Designing a nanobody against Regulator of SigK

The target is Regulator of SigK from Flavobacteriales, possibly one domain of it: MMDKKMLLENGLLAQYVLGELNAKDREQIEQLLASDAELKAHFDQLEADFEQLGQDNAIAPPAAVKSQLLDAIKSSASNDTKVVHLQPKNNTKWYLGIAASIAAFLLAGSFWMYNQLNDVKQQLQTVESNNTELNTTIEVLNKELQDTNTFYTAIVNPDTEQYILKGNDLLPEAKVVSYVNHKTKSVVINTERLPKLDADHDYQMWADVEGEMINMGVISKDKNLMTMAYIDHAESLNITIEPAGGNDHPTVEKLVTNVYIN

The starting binder is a nanobody (VHH): QVQLQESGGGLVQPGGSLRLSCAASGSDSSIKWAGWYRQAPGKQREPVAISYSRSSLNYAEPVKGRFTISRDNAQNKVYLQMNSLKPEDTAVYYCWLLWYETFSGSWGQGTQVTVSS

Backbone model:
Amino acid sequence: MMDKKMLLENGLLAQYVLGELNAKDREQIEQLLASDAELKAHFDQLEADFEQLGQDNAIAPPAAVKSQLLDAIKSSASNDTKVVHLQPKNNTKWYLGIAASIAAFLLAGSFWMYNQLNDVKQQLQTVESNNTELNTTIEVLNKELQDTNTFYTAIVNPDTEQYILKGNDLLPEAKVVSYVNHKTKSVVINTERLPKLDADHDYQMWADVEGEMINMGVISKDKNLMTMAYIDHAESLNITIEPAGGNDHPTVEKLVTNVYIN
Amino acid sequence: QVQLQESGGGLVQPGGSLRLSCAASGSDSSIKWAGWYRQAPGKQREPVAISYSRSSLNYAEPVKGRFTISRDNAQNKVYLQMNSLKPEDTAVYYCWLLWYETFSGSWGQGTQVTVSS
Repeated sequence: MMDKKMLLENGLLAQYVLGELNAKDREQIEQLLASDAELKAHFDQLEADFEQLGQDNAIAPPAAVKSQLLDAIKSSASNDTKVVHLQPKNNTKWYLGIAASIAAFLLAGSFWMYNQLNDVKQQLQTVESNNTELNTTIEVLNKELQDTNTFYTAIVNPDTEQYILKGNDLLPEAKVVSYVNHKTKSVVINTERLPKLDADHDYQMWADVEGEMINMGVISKDKNLMTMAYIDHAESLNITIEPAGGNDHPTVEKLVTNVYIN
Repeated sequence: QVQLQESGGGLVQPGGSLRLSCAASGSDSSIKWAGWYRQAPGKQREPVAISYSRSSLNYAEPVKGRFTISRDNAQNKVYLQMNSLKPEDTAVYYCWLLWYETFSGSWGQGTQVTVSS
């Protein structure tokens, strides 16, 4: 869920102004803009900054080029006072030399300016790439924070019941702590004390309902705290070792933890 | 200690029938889950039929419609009725029981089933 602080402190408003967001995110931003005058003011300033950046890039020729042209004209005029007997002789060759010099200078200047523009363009691309990476990192961190708060809230809820799944003879060191809330219909498990499996196997959790083994989910190898499916009227919670990706039915001889629910 | 004893194996001709029985002794607990497994020479042990309850049953595809698992919870006995036997059913058949109280499995010692002309 997108909020005001996230919009102000990451590049989402800039992406919105540039038209780089999907339709869902644009609608969320437009709703927030319509409901919050402070956010609207920020948007207006950002839009004005983009307009000013476009104006700054539409620049007249540098003053140094203009000054050099004037100096060349003045040098020509100054030299005329010494040559009073001026007769037009081979003026075409002399004007051609001046024109060639001016053309060469303009070409050199244009080439230099073109290289500078390319350097700025590359810097802009680098900044855009870094901004994208930072926004991606912020999104990942926000999701992790939201998940952590969800787990904390589920665990500390007064209606949450703790059930400890102890390992059997196959895996005597195993211990999984489950937090079950029958009112919110949520299950969170802590698998820190569950030994790691090779790449070909996963743990899978099952609820026993009157002899029916109902899949609660495959246990993630990437984290120690996770949500599992809530199953009404579960009589026990069970964990088996299954092929990677899980199985449609428990491999019952590979049952490694269990707890009965009172 | 819990001991499981299989019986009813033997030699039978293709198309014949056998009834395997598994009796448990030494347990104060009741059966939670029960199963029959088989191991052919040179192969790994594989599930044949699993009983999660009297009515919640699972069969391996090669034996569906031919084999029936059943249980007598009062006597701690499990049965496997094997009909229309084929030579590929030749294996050592093992009983497996999971106990409510201990949450642990027990294996039988196995009984040989041979299907040949």

Numbering is sequential along each chain and follows no antibody scheme. Every target residue discussed here is numbered above 160, and lower numbers belong to the binder.

The site combines strands and loops. Target M213, V252 and L255 offer a hydrophobic surface, which the starting binder covers with W33 from CDR1, I50 and Y52 from CDR2, and W96, L98 and F103 from CDR3. Polar contacts accompany this packing: binder K32 pairs with target D208, and framework residue Y37 hydrogen-bonds to target E253. All structures and binding outcomes here are computed, and none is measured.

Each variant is made from the working design, meaning the best one so far, and is compared with it.

1. The variant K32W+Y100R replaces a lysine that forms a salt bridge with target D208 and a hydrogen bond with S236, and a tyrosine that lies against target Y260 and bonds to it through the backbone. Adding this pair to the binder is predicted to make binding much weaker. No reliable bound structure emerges, so the new contacts are unknown. Losing the salt bridge without compensation may matter, but neither replacement is tested alone.

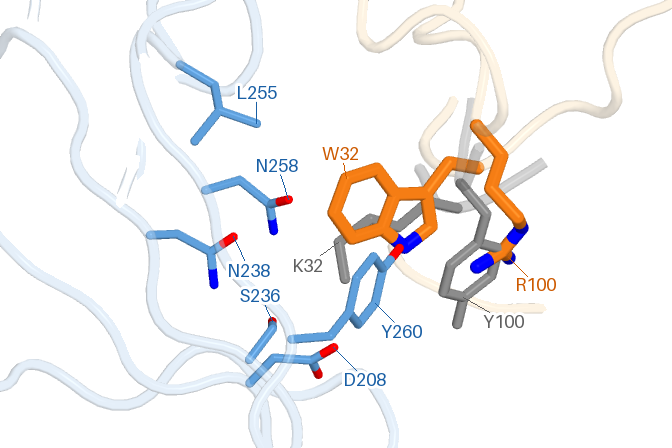
K32W+Y100R is shown near target D208, S236 and Y260, with old side chains in gray, new ones in orange and target residues in blue. These views use one predicted model apiece and draw its polar contacts as dashes; the text counts only contacts that most of the models share.

2. In K32R+W33Y+L98E+F103M, the partner of target D208 changes along with three residues that touch L255. Binder W33 also meets target M213 and V252, while F103 reaches N168, T257 and N258. Predicted binding goes down sharply, and the binder cannot be placed with confidence. Arginine preserves the positive charge, so a likelier cost is altered hydrophobic packing, with a glutamate put beside L255.

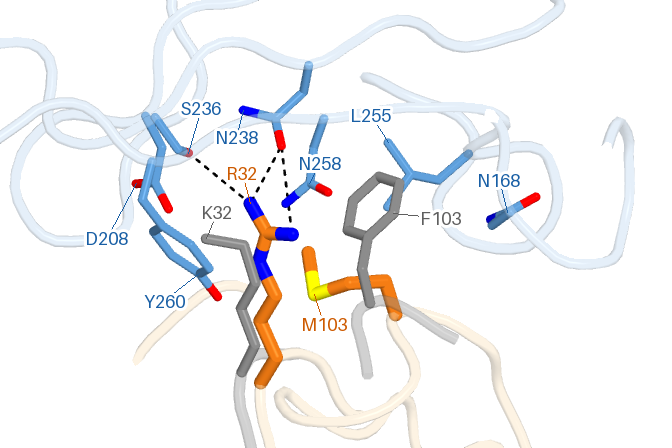
F103M and K32R are shown with target N168, D208, L255 and N258.

3. K32W+S56N+N58R changes the same lysine and two CDR2 residues: S56, which hydrogen-bonds to the backbone of target G211, and N58, which bonds to and rests against H249. Grafting these onto the working design greatly loosens its modelled grip. There is no dependable pose to explain the loss or to assign it to one replacement.

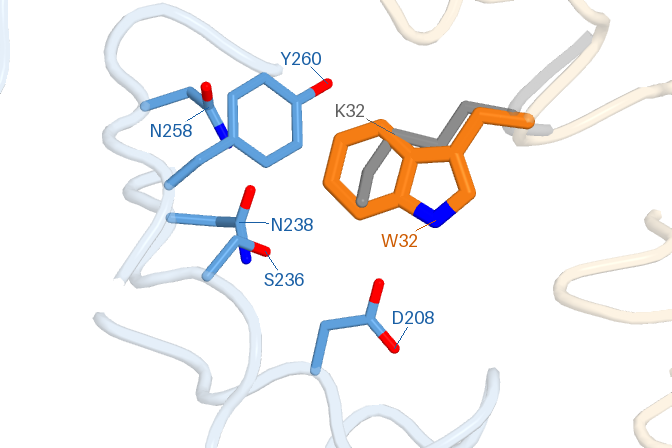
K32W, laid onto the earlier design's pose, appears near target D208, S236 and N238.

4. Y52T+S56D+W96L replaces the tyrosine covering target M213, P250 and V252, the serine bonded to G211, and the tryptophan lying on V252 and E253. In this variant, predicted recognition is far poorer than in the working design. The new contacts are unresolved. Removing two rings around V252 at once may leave it poorly covered, and aspartate adds negative charge near target E212.

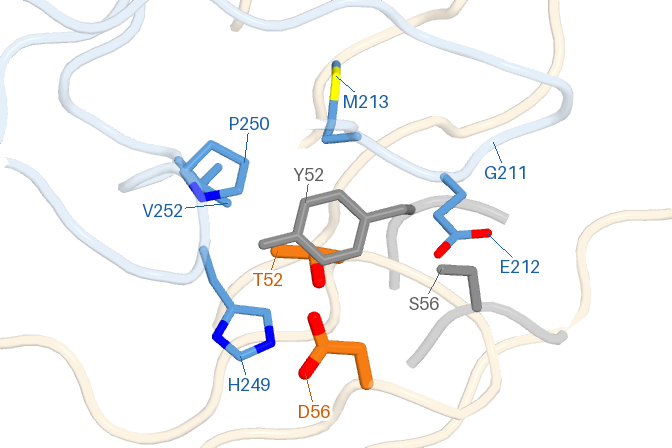
Y52T and S56D are shown beside target G211, E212, M213 and V252.

5. L98F+Y100K+F103M lies entirely in CDR3, where L98 touches target L255, Y100 meets Y260, and F103 sits among N168, L255, T257 and N258. In silico, these replacements should lower affinity substantially. No convincing complex results. Positions 98 and 103 both stay hydrophobic, which suggests that shape may matter there too, although the lysine could also contribute.

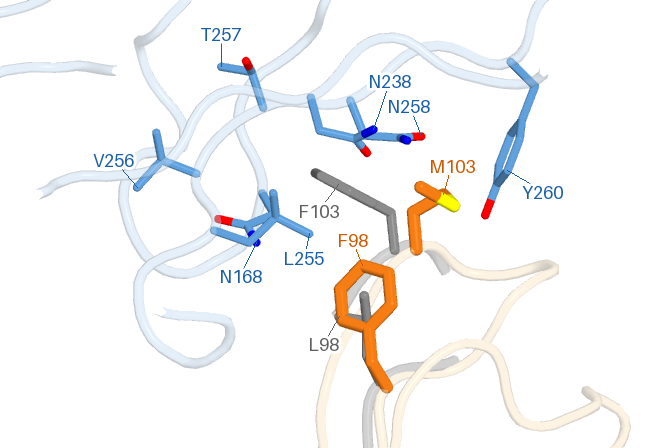
F103M and L98F are overlaid on the earlier design's pose near target N168, L255 and T257.

6. W33I+W96H+F103L changes both tryptophans that contact target V252, together with the phenylalanine beside L255 and N258. Adding this set is expected to make binding much weaker. The binding geometry becomes uncertain. Each new side chain is smaller than the old one, so a plausible cause is the loss of broad, flat packing surfaces.

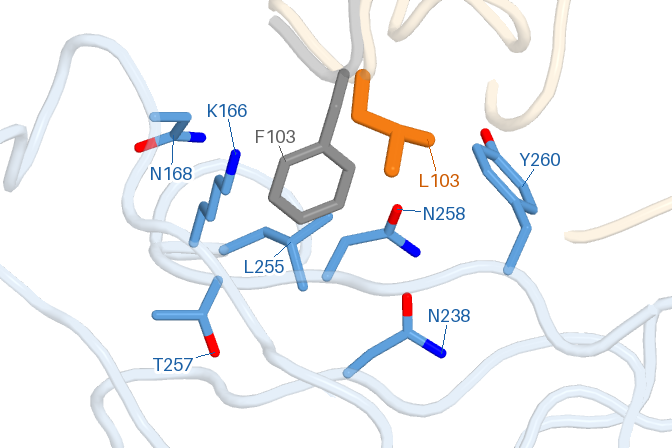
F103L is placed on the earlier design's pose among target N168, L255, T257 and N258.

7. S56Y+Y100F+F103H alters the binder residues that meet target G211, Y260 and the patch around L255, respectively. Computed binding falls steeply, leaving no trustworthy contacts to inspect. Y100F removes only a hydroxyl. The added bulk at 56 and the more polar ring at 103 are stronger suspects, though neither is isolated.

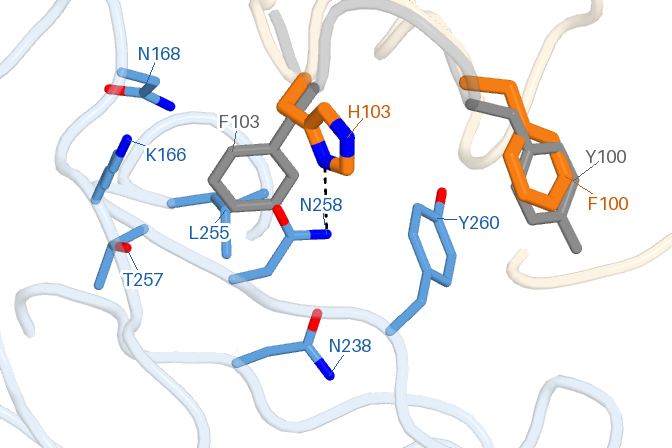
F103H and Y100F are shown with target N168, L255, N258 and Y260.

8. Y100E+F103N exchanges two CDR3 rings, one against target Y260 and one against L255 and its neighbors, for polar side chains. Grafting the pair onto the working design is predicted to loosen its grip severely. The variant has no well-defined bound position. Asparagine probably cannot reproduce the packing of phenylalanine, and glutamate may be unwelcome at a site that already carries several acidic residues.

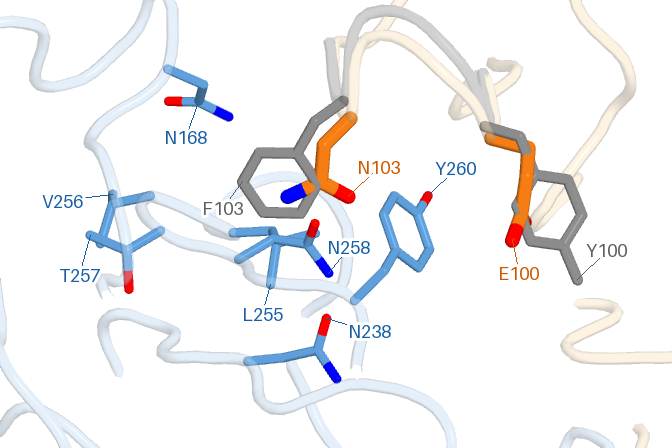
F103N and Y100E, laid onto the earlier design's pose, are seen with target L255, T257 and Y260.

9. Y52I+S56N+L98D changes the ring over target M213, P250 and V252, the serine at G211, and the leucine on L255. Modelled recognition is far poorer than in the working design, which is still the starting sequence. No pose is firm enough to interpret. Burying aspartate against L255 would strip water from a charge without giving it a partner, which could account for part of the loss.

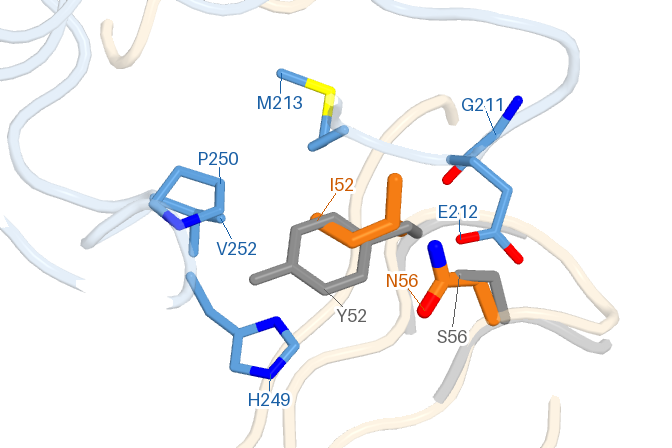
Y52I and S56N are overlaid on the earlier design's pose beside target G211, M213 and P250.

10. In I50V+L57I+N58R+G105N, the old I50 touches target V252 and N58 bonds to H249, while L57 and G105 have no steady contact. In silico, the combination should raise affinity, and it becomes the working design. V50 still meets V252, R58 keeps the hydrogen bond and packing with H249, and I57 makes no lasting contact. N105 just grazes target N168, D169 and L170. Elsewhere, binder Y52 and S56 settle against G211 and K32 against Y260, while Y52 loses its hydrogen bond to the P250 backbone. The gain may reflect this resettling, or a positive charge near target D248, but no single replacement can take the credit.

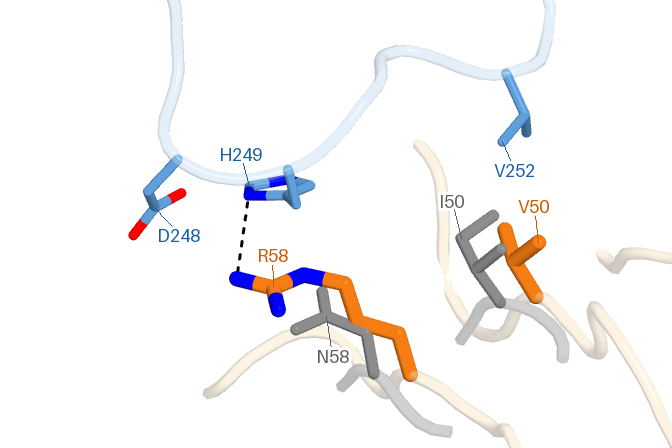
N58R and I50V are shown with target D248, H249 and V252.

11. K32Y+S56R+F103H replaces the lysine contacting target D208 and Y260, the serine against G211, and the phenylalanine on the L255 patch. Adding these to the binder is predicted to weaken binding greatly. The new contacts cannot be established. As in variant 7, a bulky residue at 56 accompanies histidine at 103, and either could disturb the fit, as could the change at 32.

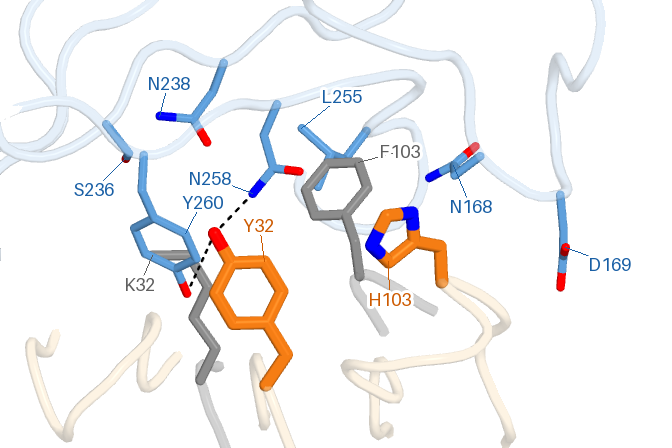
F103H and K32Y appear with target N168, S236, L255 and Y260.

12. W33S+S56G+R58S+F103L shortens side chains that contact the target's hydrophobic surface, G211, H249 and the patch around N258, respectively. Expected binding drops a long way, and no credible pose remains. The simplest reading is that too much contact surface is removed across all three CDRs.

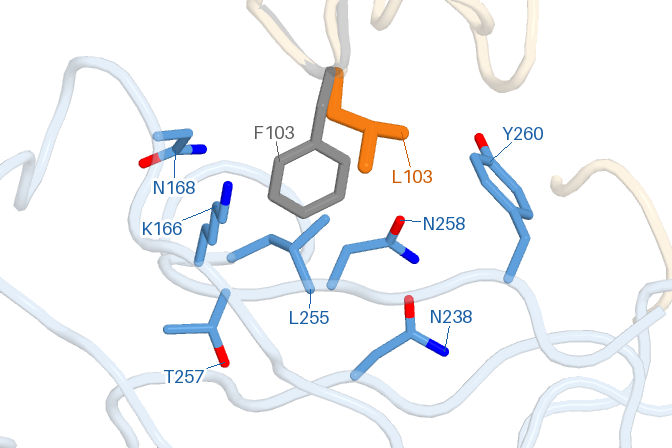
F103L, set onto the earlier design's pose, is shown near target K166, N168, L255 and N258.

13. S30E+Y100R changes a CDR1 serine with no steady target contact and the tyrosine against target Y260. Grafting the pair onto the working design improves its predicted grip, and both replacements are carried forward. E30 makes no steady contact either, while R100 retains the packing and the backbone hydrogen bond with Y260. A backbone bond needs no particular side chain, which may be why arginine is tolerated. The contacts do not explain the gain itself.

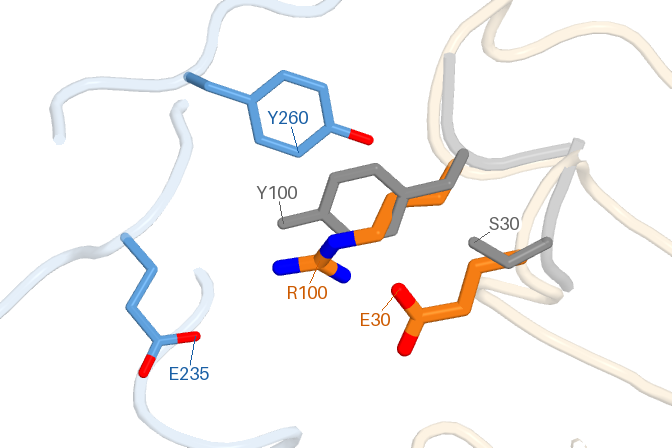
Y100R and S30E are shown with target E235 and Y260.

14. K32W+S56N+W99F replaces the lysine paired with target D208, the serine bonded to G211, and a CDR3 tryptophan that has no consistent contact with the target. Computed recognition is far poorer than in the working design. With no reliable complex, the cause is open. W99 might support the shape of its own loop, or the other two replacements might fit badly in these surroundings.

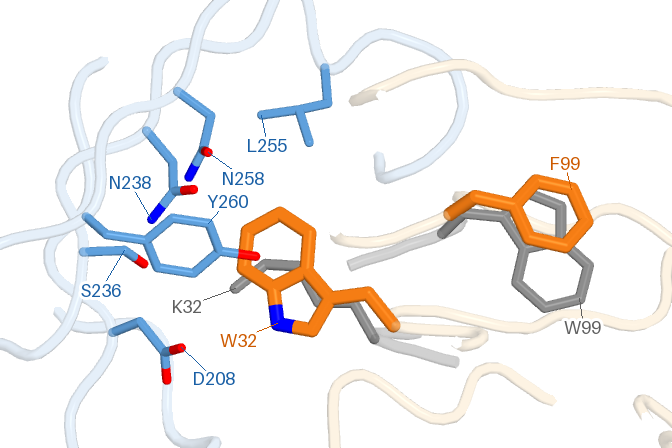
K32W and W99F are shown with target D208, S236, L255 and Y260.

15. K32W+Y52S+S56N again changes the partners of target D208 and G211, this time with the tyrosine that covers G211, M213, P250 and V252. In silico, this set should raise affinity, and it becomes the working design. W32 trades the salt bridge for packing against M213 and L255, and both S52 and N56 hydrogen-bond to the G211 backbone. Binder F103 now also reaches target V256, and N105 bonds to D169 through its backbone and side chain. In exchange, W33 loses contact with L255, and R58 loses a salt bridge it had formed with target D248. Since variant 14 shares K32W+S56N, the difference lies in shrinking Y52, keeping W99, or both. One inference is that a small residue at 52 lets the binder shift to accommodate W32. That would also fit variants 1 and 3, which combine W32 with Y52.

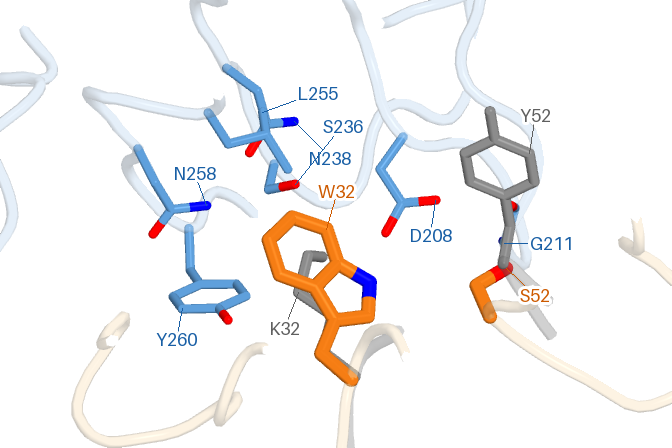
K32W and Y52S are shown with target D208, G211 and L255.

16. S52D+L98D+F103K puts charges in place of the serine bonded to target G211, the leucine on L255, and the phenylalanine contacting N168 and the stretch from L255 to N258. Predicted binding goes down steeply, so the working design is unchanged. The variant cannot be confidently positioned. The likely cost is burying charged groups where nonpolar side chains had packed.

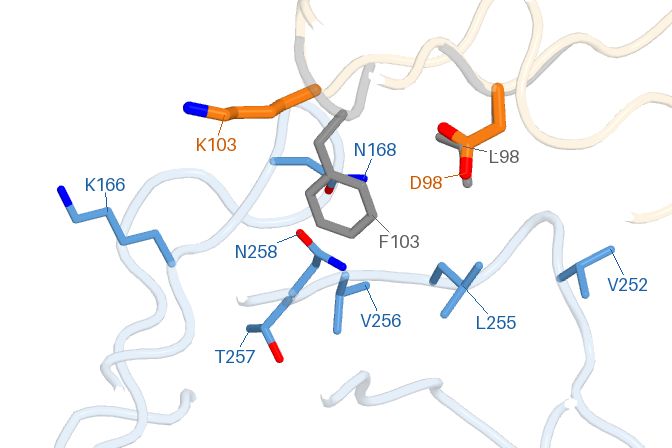
F103K and L98D are laid onto the earlier design's pose near target N168, L255, V256 and T257.

The best design overall is variant 15, which is predicted to bind far better than the start and has a confidently modelled interface. It carries I50V+L57I+N58R+G105N, S30E+Y100R and K32W+Y52S+S56N.

Its sequence is: QVQLQESGGGLVQPGGSLRLSCAASGSDSEIWWAGWYRQAPGKQREPVAVSSSRSNIRYAEPVKGRFTISRDNAQNKVYLQMNSLKPEDTAVYYCWLLWRETFSNSWGQGTQVTVSS

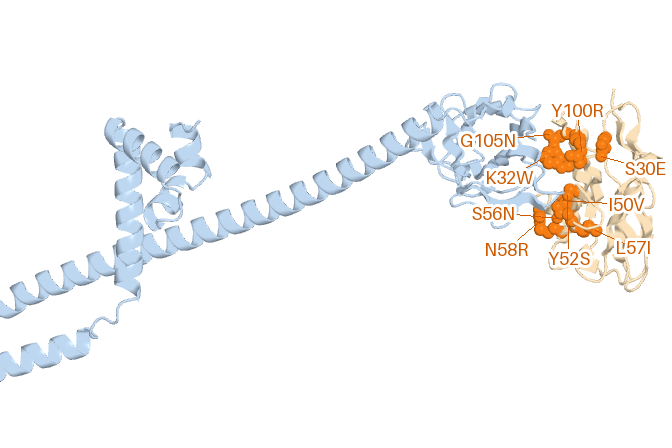
The whole final complex is shown with the target in pale blue, the binder in pale orange, and side chains that differ from the start as orange spheres.

The predictions favor a binder that covers the target's hydrophobic surface with aromatic and aliphatic side chains. W33, V50 and W96 gather around target V252, while W32, L98 and F103 meet L255, with W32 extending to M213 and F103 along the strand to N258. Every variant that replaces W33, W96, L98 or F103 fares far worse, although always with other changes present. Tryptophan at 32 is conditional, being favored only in the variant that also has serine at 52.

Around this core, the predictions favor polar contacts. Compact, neutral side chains at 52 and 56 bond to the backbone of target G211, Y37 bonds to E253, and asparagine at 105 bonds to D169. Arginine at 58 lies against target H249. Position 100 holds Y260 through a backbone bond and accepts either tyrosine or arginine.

The changes to avoid, on these predictions, are charge at 98 or 103, smaller side chains at 33, 96 or 103, acidic residues at 52 or 56, and bulk at 56. Each replacement is best judged with its neighbors, since K32W, S56N, N58R and Y100R all appear both in variants with much weaker predicted binding and in the best design.